Side-chain swaps in an antibody Fv against a Toprim domain protein

The target is a Toprim domain-containing protein from unclassified Theionarchaea, possibly just one domain of it: MKENVLTLIESLKKEESAIILVEGQRDVVALRKLGINHDIKKISGKRVFDDLSFLKGKNVIILTDFDRNGRALFKRIRNELEVMGFSPNVYYWQQLKNATKGQIKGIEELSQFSE

The starting binder is an antibody Fv: VH: EVKLVESGGGLVKLGGSLKLSCAASGFTFSEYGMSWVRQTPEKRLELVAAIRRSGSTTYYPDTVKGLFTISRDNAKNTLYLQMSRLKSEDTALYYCTRLPPGGRVGKPSPYWGQGTSVTVSS VL: DIVLTQSTSSLSASLGDRVTITCRASQDLFKKLSWYQQRPDGTVKLLIYYASRLQSGVPSRFSGSGSGTDYSLTITNLEQEDIATYFCQQYYNPFHPTFGGGTKLEIK

A model of the two together, with the target as the first chain:
Amino acid sequence: MKENVLTLIESLKKEESAIILVEGQRDVVALRKLGINHDIKKISGKRVFDDLSFLKGKNVIILTDFDRNGRALFKRIRNELEVMGFSPNVYYWQQLKNATKGQIKGIEELSQFSE
Amino acid sequence: EVKLVESGGGLVKLGGSLKLSCAASGFTFSEYGMSWVRQTPEKRLELVAAIRRSGSTTYYPDTVKGLFTISRDNAKNTLYLQMSRLKSEDTALYYCTRLPPGGRVGKPSPYWGQGTSVTVSS
Amino acid sequence: DIVLTQSTSSLSASLGDRVTITCRASQDLFKKLSWYQQRPDGTVKLLIYYASRLQSGVPSRFSGSGSGTDYSLTITNLEQEDIATYFCQQYYNPFHPTFGGGTKLEIK
Repeated sequence: MKENVLTLIESLKKEESAIILVEGQRDVVALRKLGINHDIKKISGKRVFDDLSFLKGKNVIILTDFDRNGRALFKRIRNELEVMGFSPNVYYWQQLKNATKGQIKGIEELSQFSE
Repeated sequence: EVKLVESGGGLVKLGGSLKLSCAASGFTFSEYGMSWVRQTPEKRLELVAAIRRSGSTTYYPDTVKGLFTISRDNAKNTLYLQMSRLKSEDTALYYCTRLPPGGRVGKPSPYWGQGTSVTVSS
Repeated sequence: DIVLTQSTSSLSASLGDRVTITCRASQDLFKKLSWYQQRPDGTVKLLIYYASRLQSGVPSRFSGSGSGTDYSLTITNLEQEDIATYFCQQYYNPFHPTFGGGTKLEIK
């Protein structure tokens, strides 16, 4: 588990033009502890509606929690972005969810691998 | 108009070397990742190498790792594939492609060259 | 590796026909699936991306559908220029996009 997570984090660090969408501030802190330096935006409320111009031309990566609520939010945000003509990057969320299956509920908990 | 023109293919003996080039025009070359895709005589398509706009390599399949080197010269708008220790399995039509901005999200590249043929003979 | 299977390697149809070409993936692609046309001269064109989005300049008689592991390309009102080999490609894995084996379309 730990090696797979760290390999994915190293790949994420090397992404170009990435912007990461997360649920809250604790997720931002956890990703920064892991050495992720990309732009990170918190998902505000239930939708991403106000102004999506900051996403144009970016590798948009959605990182919500892996529990039932986080999976529902992931699907909702992905669908909303698709309707607006974006094609969000789902690779990291899916791979991190698989690598941590049943043992980690959220992005915040990934910081335990920064040791 | 986006154009990709491959060159440098030809007949080469087993164990030989060959360097392919892809001249790019009609876009800001330095803003895009690039790749080489080959089509075997059996008509199968496979990714051979990919490179980020910065020049760092993103991928080689195990079959060519350590034998092929992708590189780019952003000042000359040119992509390269250096091939070494060529095997009969490397006989293929080699296409240059432009990757989407940001390296792979959004949509796949609509821009492929015409290809350059490499034949490895004994 | 993500394996794409095009179960039909070759098919024949008449001008004006409707044909459907399928592509099955070894895992969920989240619609990160494209279709390419390779003409007999080797020219490759992107037709469909994101499972169903039509690339600019592609005739509307081409359409794509599917999700999860099952995808298809449909061509209606076949024309002579549609003689080609059609490949699916997944780009869900940004580091190792893979291709289907191709489906060769011939006009009888």

Residues are numbered sequentially along each chain, with no antibody numbering scheme. Binder residues are marked VH or VL. The target's site takes in helix residues S11, K14, R78, E82, V90, Y91, Y92, Q94 and Q95, strand residues S17 and N59, and loop residues E15, E16 and G85 to N89. At the start, VH meets the target's K14 to S17, while VL lies along E82 to Q95 and reaches S11.

All structures and binding effects here come from computation, with no measurement behind them. Each mutant is compared with the template, meaning the best design so far.

1. Does VL F30Y, in CDR-L1 where phenylalanine rests against target V90 and Q94, strengthen the binder's hold? No, predicted binding gets weaker. The mutant cannot be placed reliably on the target, so its contacts are unknown. Tyrosine keeps the ring but adds a hydroxyl, which may be hard to accommodate near a hydrophobic valine.

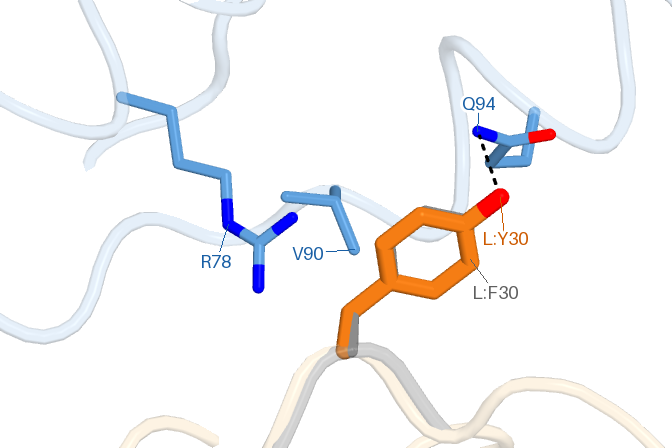
VL F30Y beside target R78, V90 and Q94, with the old side chain gray, the new one orange and target residues blue. Dashes in these pictures mark polar contacts in a single prediction; the description keeps to bonds found in a majority of the models.

2. Would VL F30I be worth keeping, with isoleucine replacing the ring that lies on target V90 and Q94? No, predicted binding declines sharply, and again no trustworthy pose emerges. Isoleucine is hydrophobic but shorter and branched near the backbone, so it probably cannot cover the same surface.

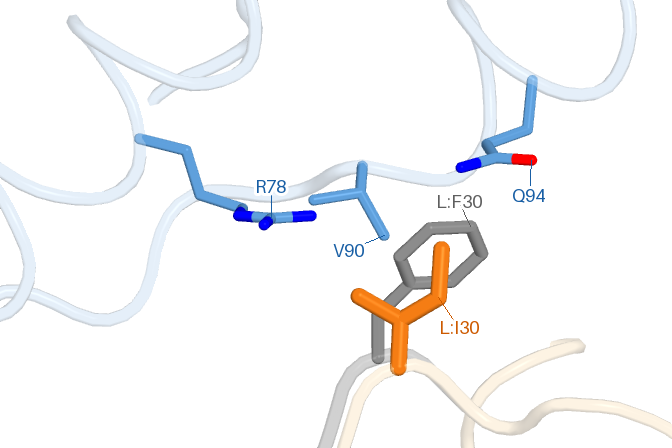
VL F30I with target R78, V90 and Q94.

3. Does VL Y92G damage binding, given that this CDR-L3 tyrosine packs against target V90, Y91 and Q94 and hydrogen-bonds to Q95? It does; predicted binding suffers badly, and the mutant's placement is uncertain. Glycine has no side chain to make those contacts, and it may also loosen the loop.

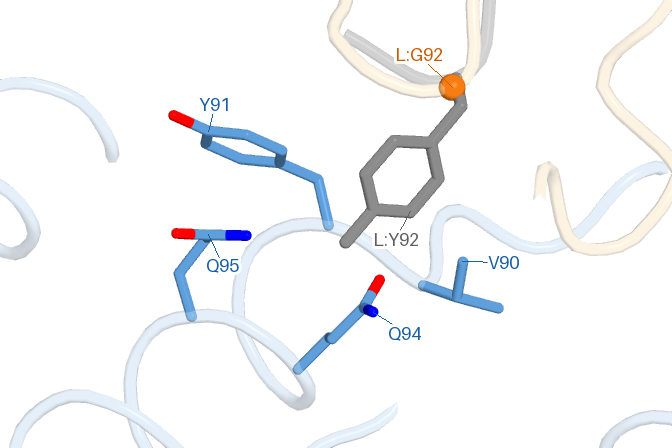
VL Y92G with target V90, Y91, Q94 and Q95.

4. Does VL F30M tighten the grip at the spot where phenylalanine meets target V90 and Q94? No, binding is predicted to be much weaker, with no dependable model of the complex. Methionine has reach, but its flexible chain may be a poor substitute for a rigid, flat ring.

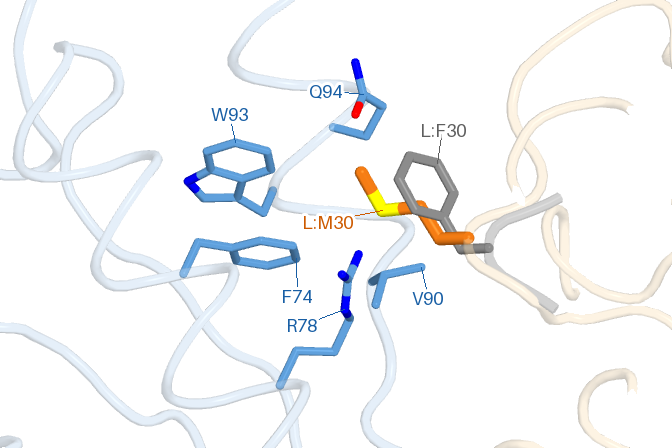
VL F30M with target F74, R78, V90, W93 and Q94.

5. Would it pay to adopt VH G102P, in CDR-H3 where glycine only grazes target E16 and S17? Not especially; predicted binding barely changes. Proline settles against E16, so the loop seems to tolerate a stiffer residue, but the added contact brings no clear benefit. The template keeps glycine.

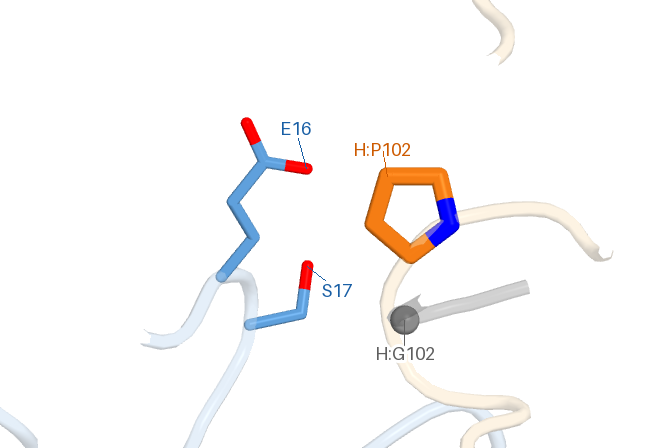
VH G102P with target E16 and S17.

6. Does VL F30L, which puts leucine in place of the phenylalanine on target V90 and Q94, harm binding? It does; the predicted loss is large, and the pose is unreliable. Isoleucine, methionine and leucine all fare worse than tyrosine here. That suggests the aromatic ring matters beyond simple hydrophobicity, and works best without a hydroxyl.

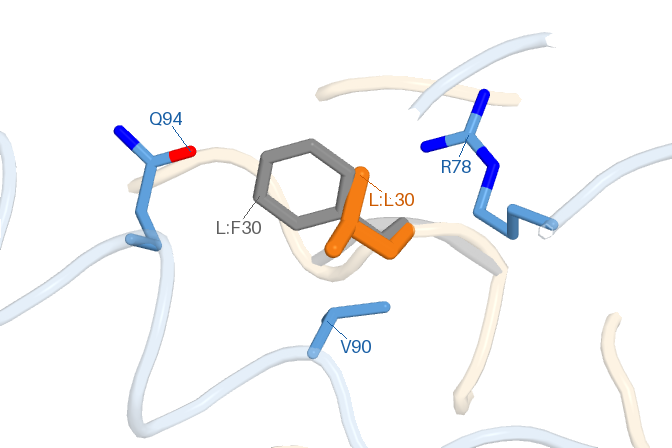
VL F30L, laid onto the earlier design's pose, with target R78, V90 and Q94.

7. Does VH R104Y strengthen the hold, when this CDR-H3 arginine forms a salt bridge with target E15? Yes, it strengthens predicted binding, and the mutant becomes the template. The tyrosine makes no lasting contact with the target, so contacts do not explain the gain. An exposed salt bridge can be worth little once the cost of shedding water and fixing a long side chain is paid, which may be the case here.

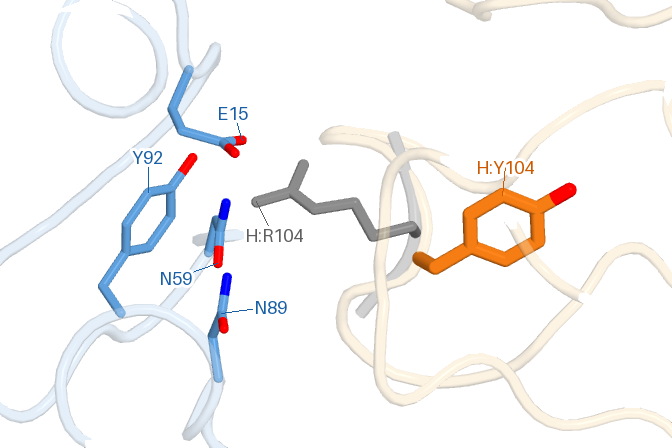
VH R104Y with target E15, N59, N89 and Y92.

8. Is VH V105E worth keeping, at a CDR-H3 position where valine leans on target N59? Yes, predicted binding improves, and this swap joins VH R104Y in the template. The glutamate merely brushes target G57, which hardly accounts for the result. Like the previous swap, it makes the loop less positive, which might suit the nearby target K58, though no salt bridge appears.

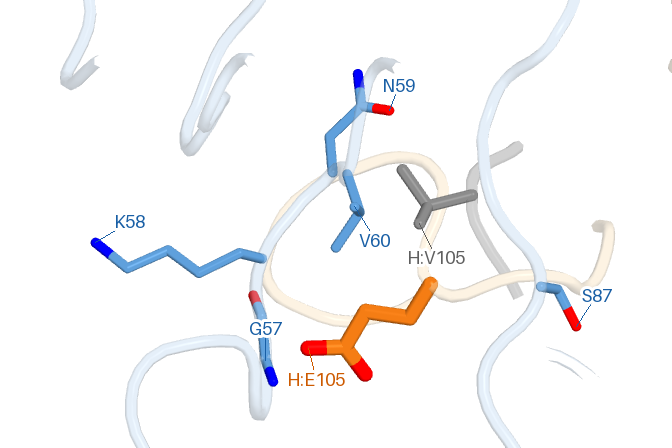
VH V105E with target G57, K58, N59, V60 and S87.

9. Does VL F95W damage binding in CDR-L3, where phenylalanine sits against target S11, Y91 and Y92? It doesn't; predicted binding improves greatly, and the swap enters the template. Tryptophan packs against the target's S11, K14 and E15 and hydrogen-bonds to its E15 and Y92. Elsewhere, VH T57 gains contact with target K14, and VL Y50 recovers the hydrogen bond to target E82 seen in the starting design. The larger indole probably fills this spot better, while its NH offers a donor that phenylalanine lacks.

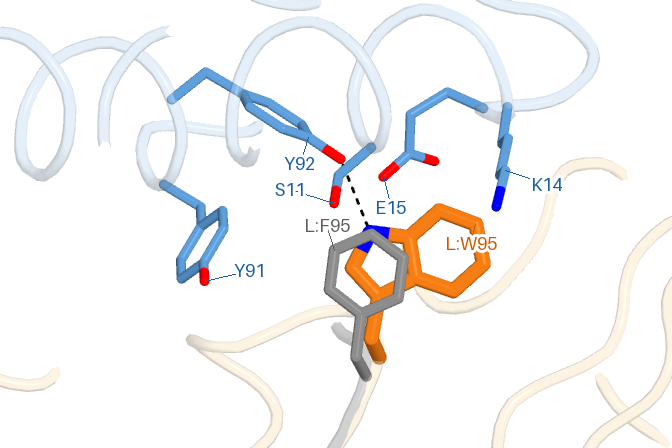
VL F95W with target S11, K14, E15, Y91 and Y92.

10. Does VL Y92M improve on the tyrosine, which covers target V90, Y91 and Q94 and hydrogen-bonds to Q95? No, predicted binding gets far weaker. Methionine touches the same hydrophobic stretch but loses the bond to Q95. VL P94 also comes off target Y91, and VL W95 off target S11 and K14. New contacts of VH R53 with target E16 and VL F30 with target F74 do not compensate. The tyrosine may help seat the whole of CDR-L3.

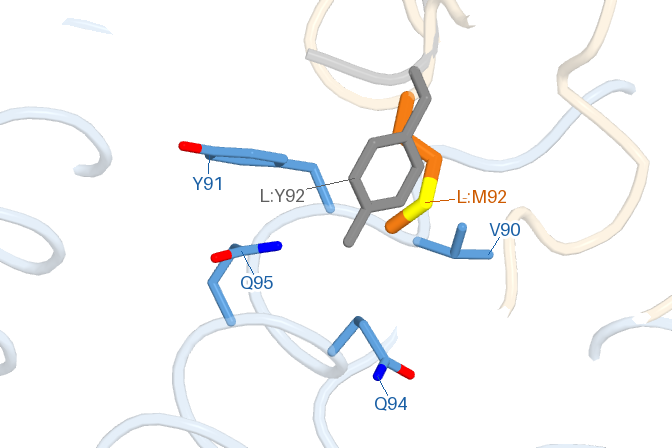
VL Y92M with target V90, Y91, Q94 and Q95.

11. Would VH R52K be worth adopting in CDR-H2, where arginine lies against target E16? Not especially; predicted binding hardly moves, and arginine stays. Lysine keeps the E16 contact and adds a salt bridge to target E15, while VH G103 gains a backbone-to-backbone hydrogen bond with target K58. As at VH 104, pairing a charge with E15 seems to buy little.

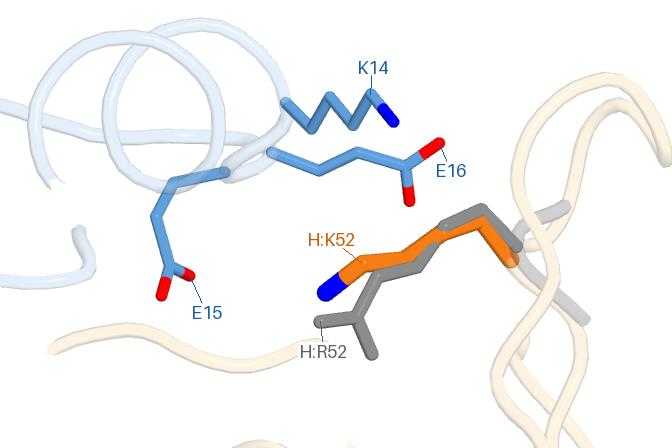
VH R52K with target K14, E15 and E16.

12. Does VL Y92G hurt the current template, in which the tyrosine still engages target V90, Y91, Q94 and Q95? It does; predicted binding suffers, though less steeply than with the same swap in the starting design. Glycine retains only a faint contact with target Y91. The swaps adopted since then may cushion the loss, but the contacts do not explain why methionine costs more than glycine.

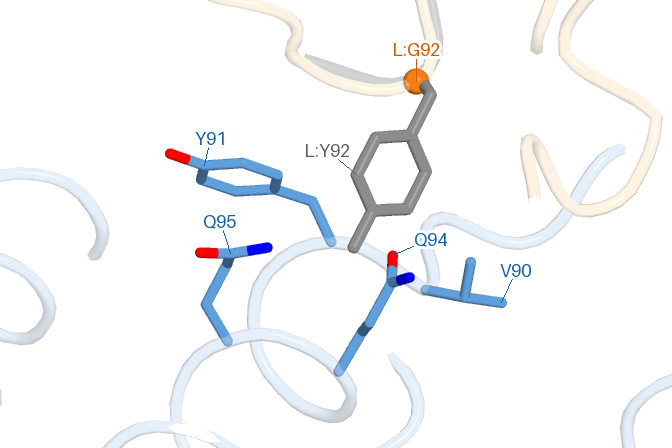
VL Y92G with target V90, Y91, Q94 and Q95.

13. Does VH T57S strengthen binding at the CDR-H2 threonine that touches target K14? No, predicted binding stays roughly where it was, and threonine remains. Serine, a methyl group smaller, scarcely reaches K14. VH R53 gains contact with target E16, while VL Y50 loses its hydrogen bond to target E82. These changes may offset one another, or each may simply matter little.

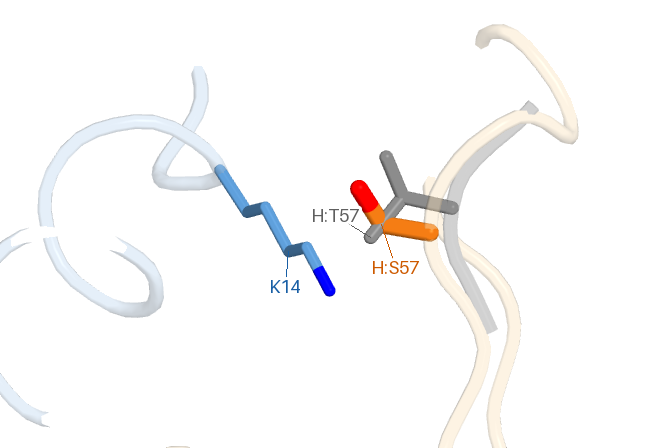
VH T57S with target K14.

14. Is VL W95Y worth keeping, in place of a tryptophan that packs against the target's S11, K14 and E15 and hydrogen-bonds to its E15 and Y92? No, predicted binding declines steeply. Tyrosine preserves both hydrogen bonds but trades that packing for contact with target Y91. VH R52 gains a hydrogen bond to the backbone of target K14 and VH R53 meets target E16, without making up the loss. Since phenylalanine and tyrosine both fall well short, tryptophan's advantage probably depends on its broad ring as well as any hydrogen bonding.

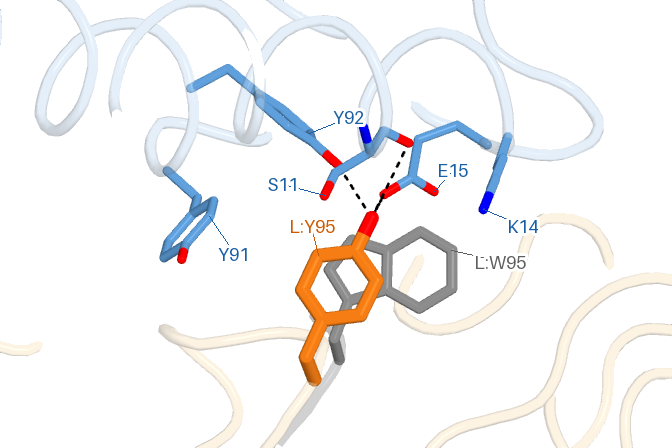
VL W95Y with target S11, K14, E15, Y91 and Y92.

The best design overall is VH R104Y + VH V105E + VL F95W: VH: EVKLVESGGGLVKLGGSLKLSCAASGFTFSEYGMSWVRQTPEKRLELVAAIRRSGSTTYYPDTVKGLFTISRDNAKNTLYLQMSRLKSEDTALYYCTRLPPGGYEGKPSPYWGQGTSVTVSS VL: DIVLTQSTSSLSASLGDRVTITCRASQDLFKKLSWYQQRPDGTVKLLIYYASRLQSGVPSRFSGSGSGTDYSLTITNLEQEDIATYFCQQYYNPWHPTFGGGTKLEIK

It is predicted to bind far better than the start, and its interface is modelled with confidence. In that model, VH E105 rests against target N59, and VL K31 forms a salt bridge with target E82.

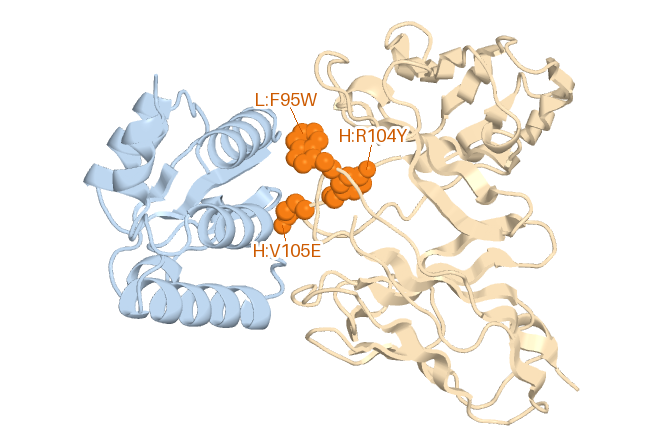
The whole final complex, with the target pale blue, the binder pale orange and side chains that differ from the start as orange spheres.

What, then, does this target want from a binder? The predictions favor an interface carried by aromatic side chains on VL. They favor phenylalanine at VL 30 against target V90 and Q94, and tyrosine at VL 92 across target V90, Y91 and Q94, with a hydrogen bond to Q95. At VL 95 they favor tryptophan, covering target S11, K14 and E15. VL K31, K32, Y50 and R53 add polar contacts along target E82 to P88, though no mutant tests their worth.

On VH, the predictions favor tyrosine over arginine at 104 and glutamate over valine at 105, for reasons the contacts leave open, and they are indifferent to the swaps tried at 52, 57 and 102. They argue against aliphatic residues or tyrosine at VL 30, glycine or methionine at VL 92, and a smaller ring at VL 95. They also give no reason to pursue a salt bridge with target E15 for its own sake.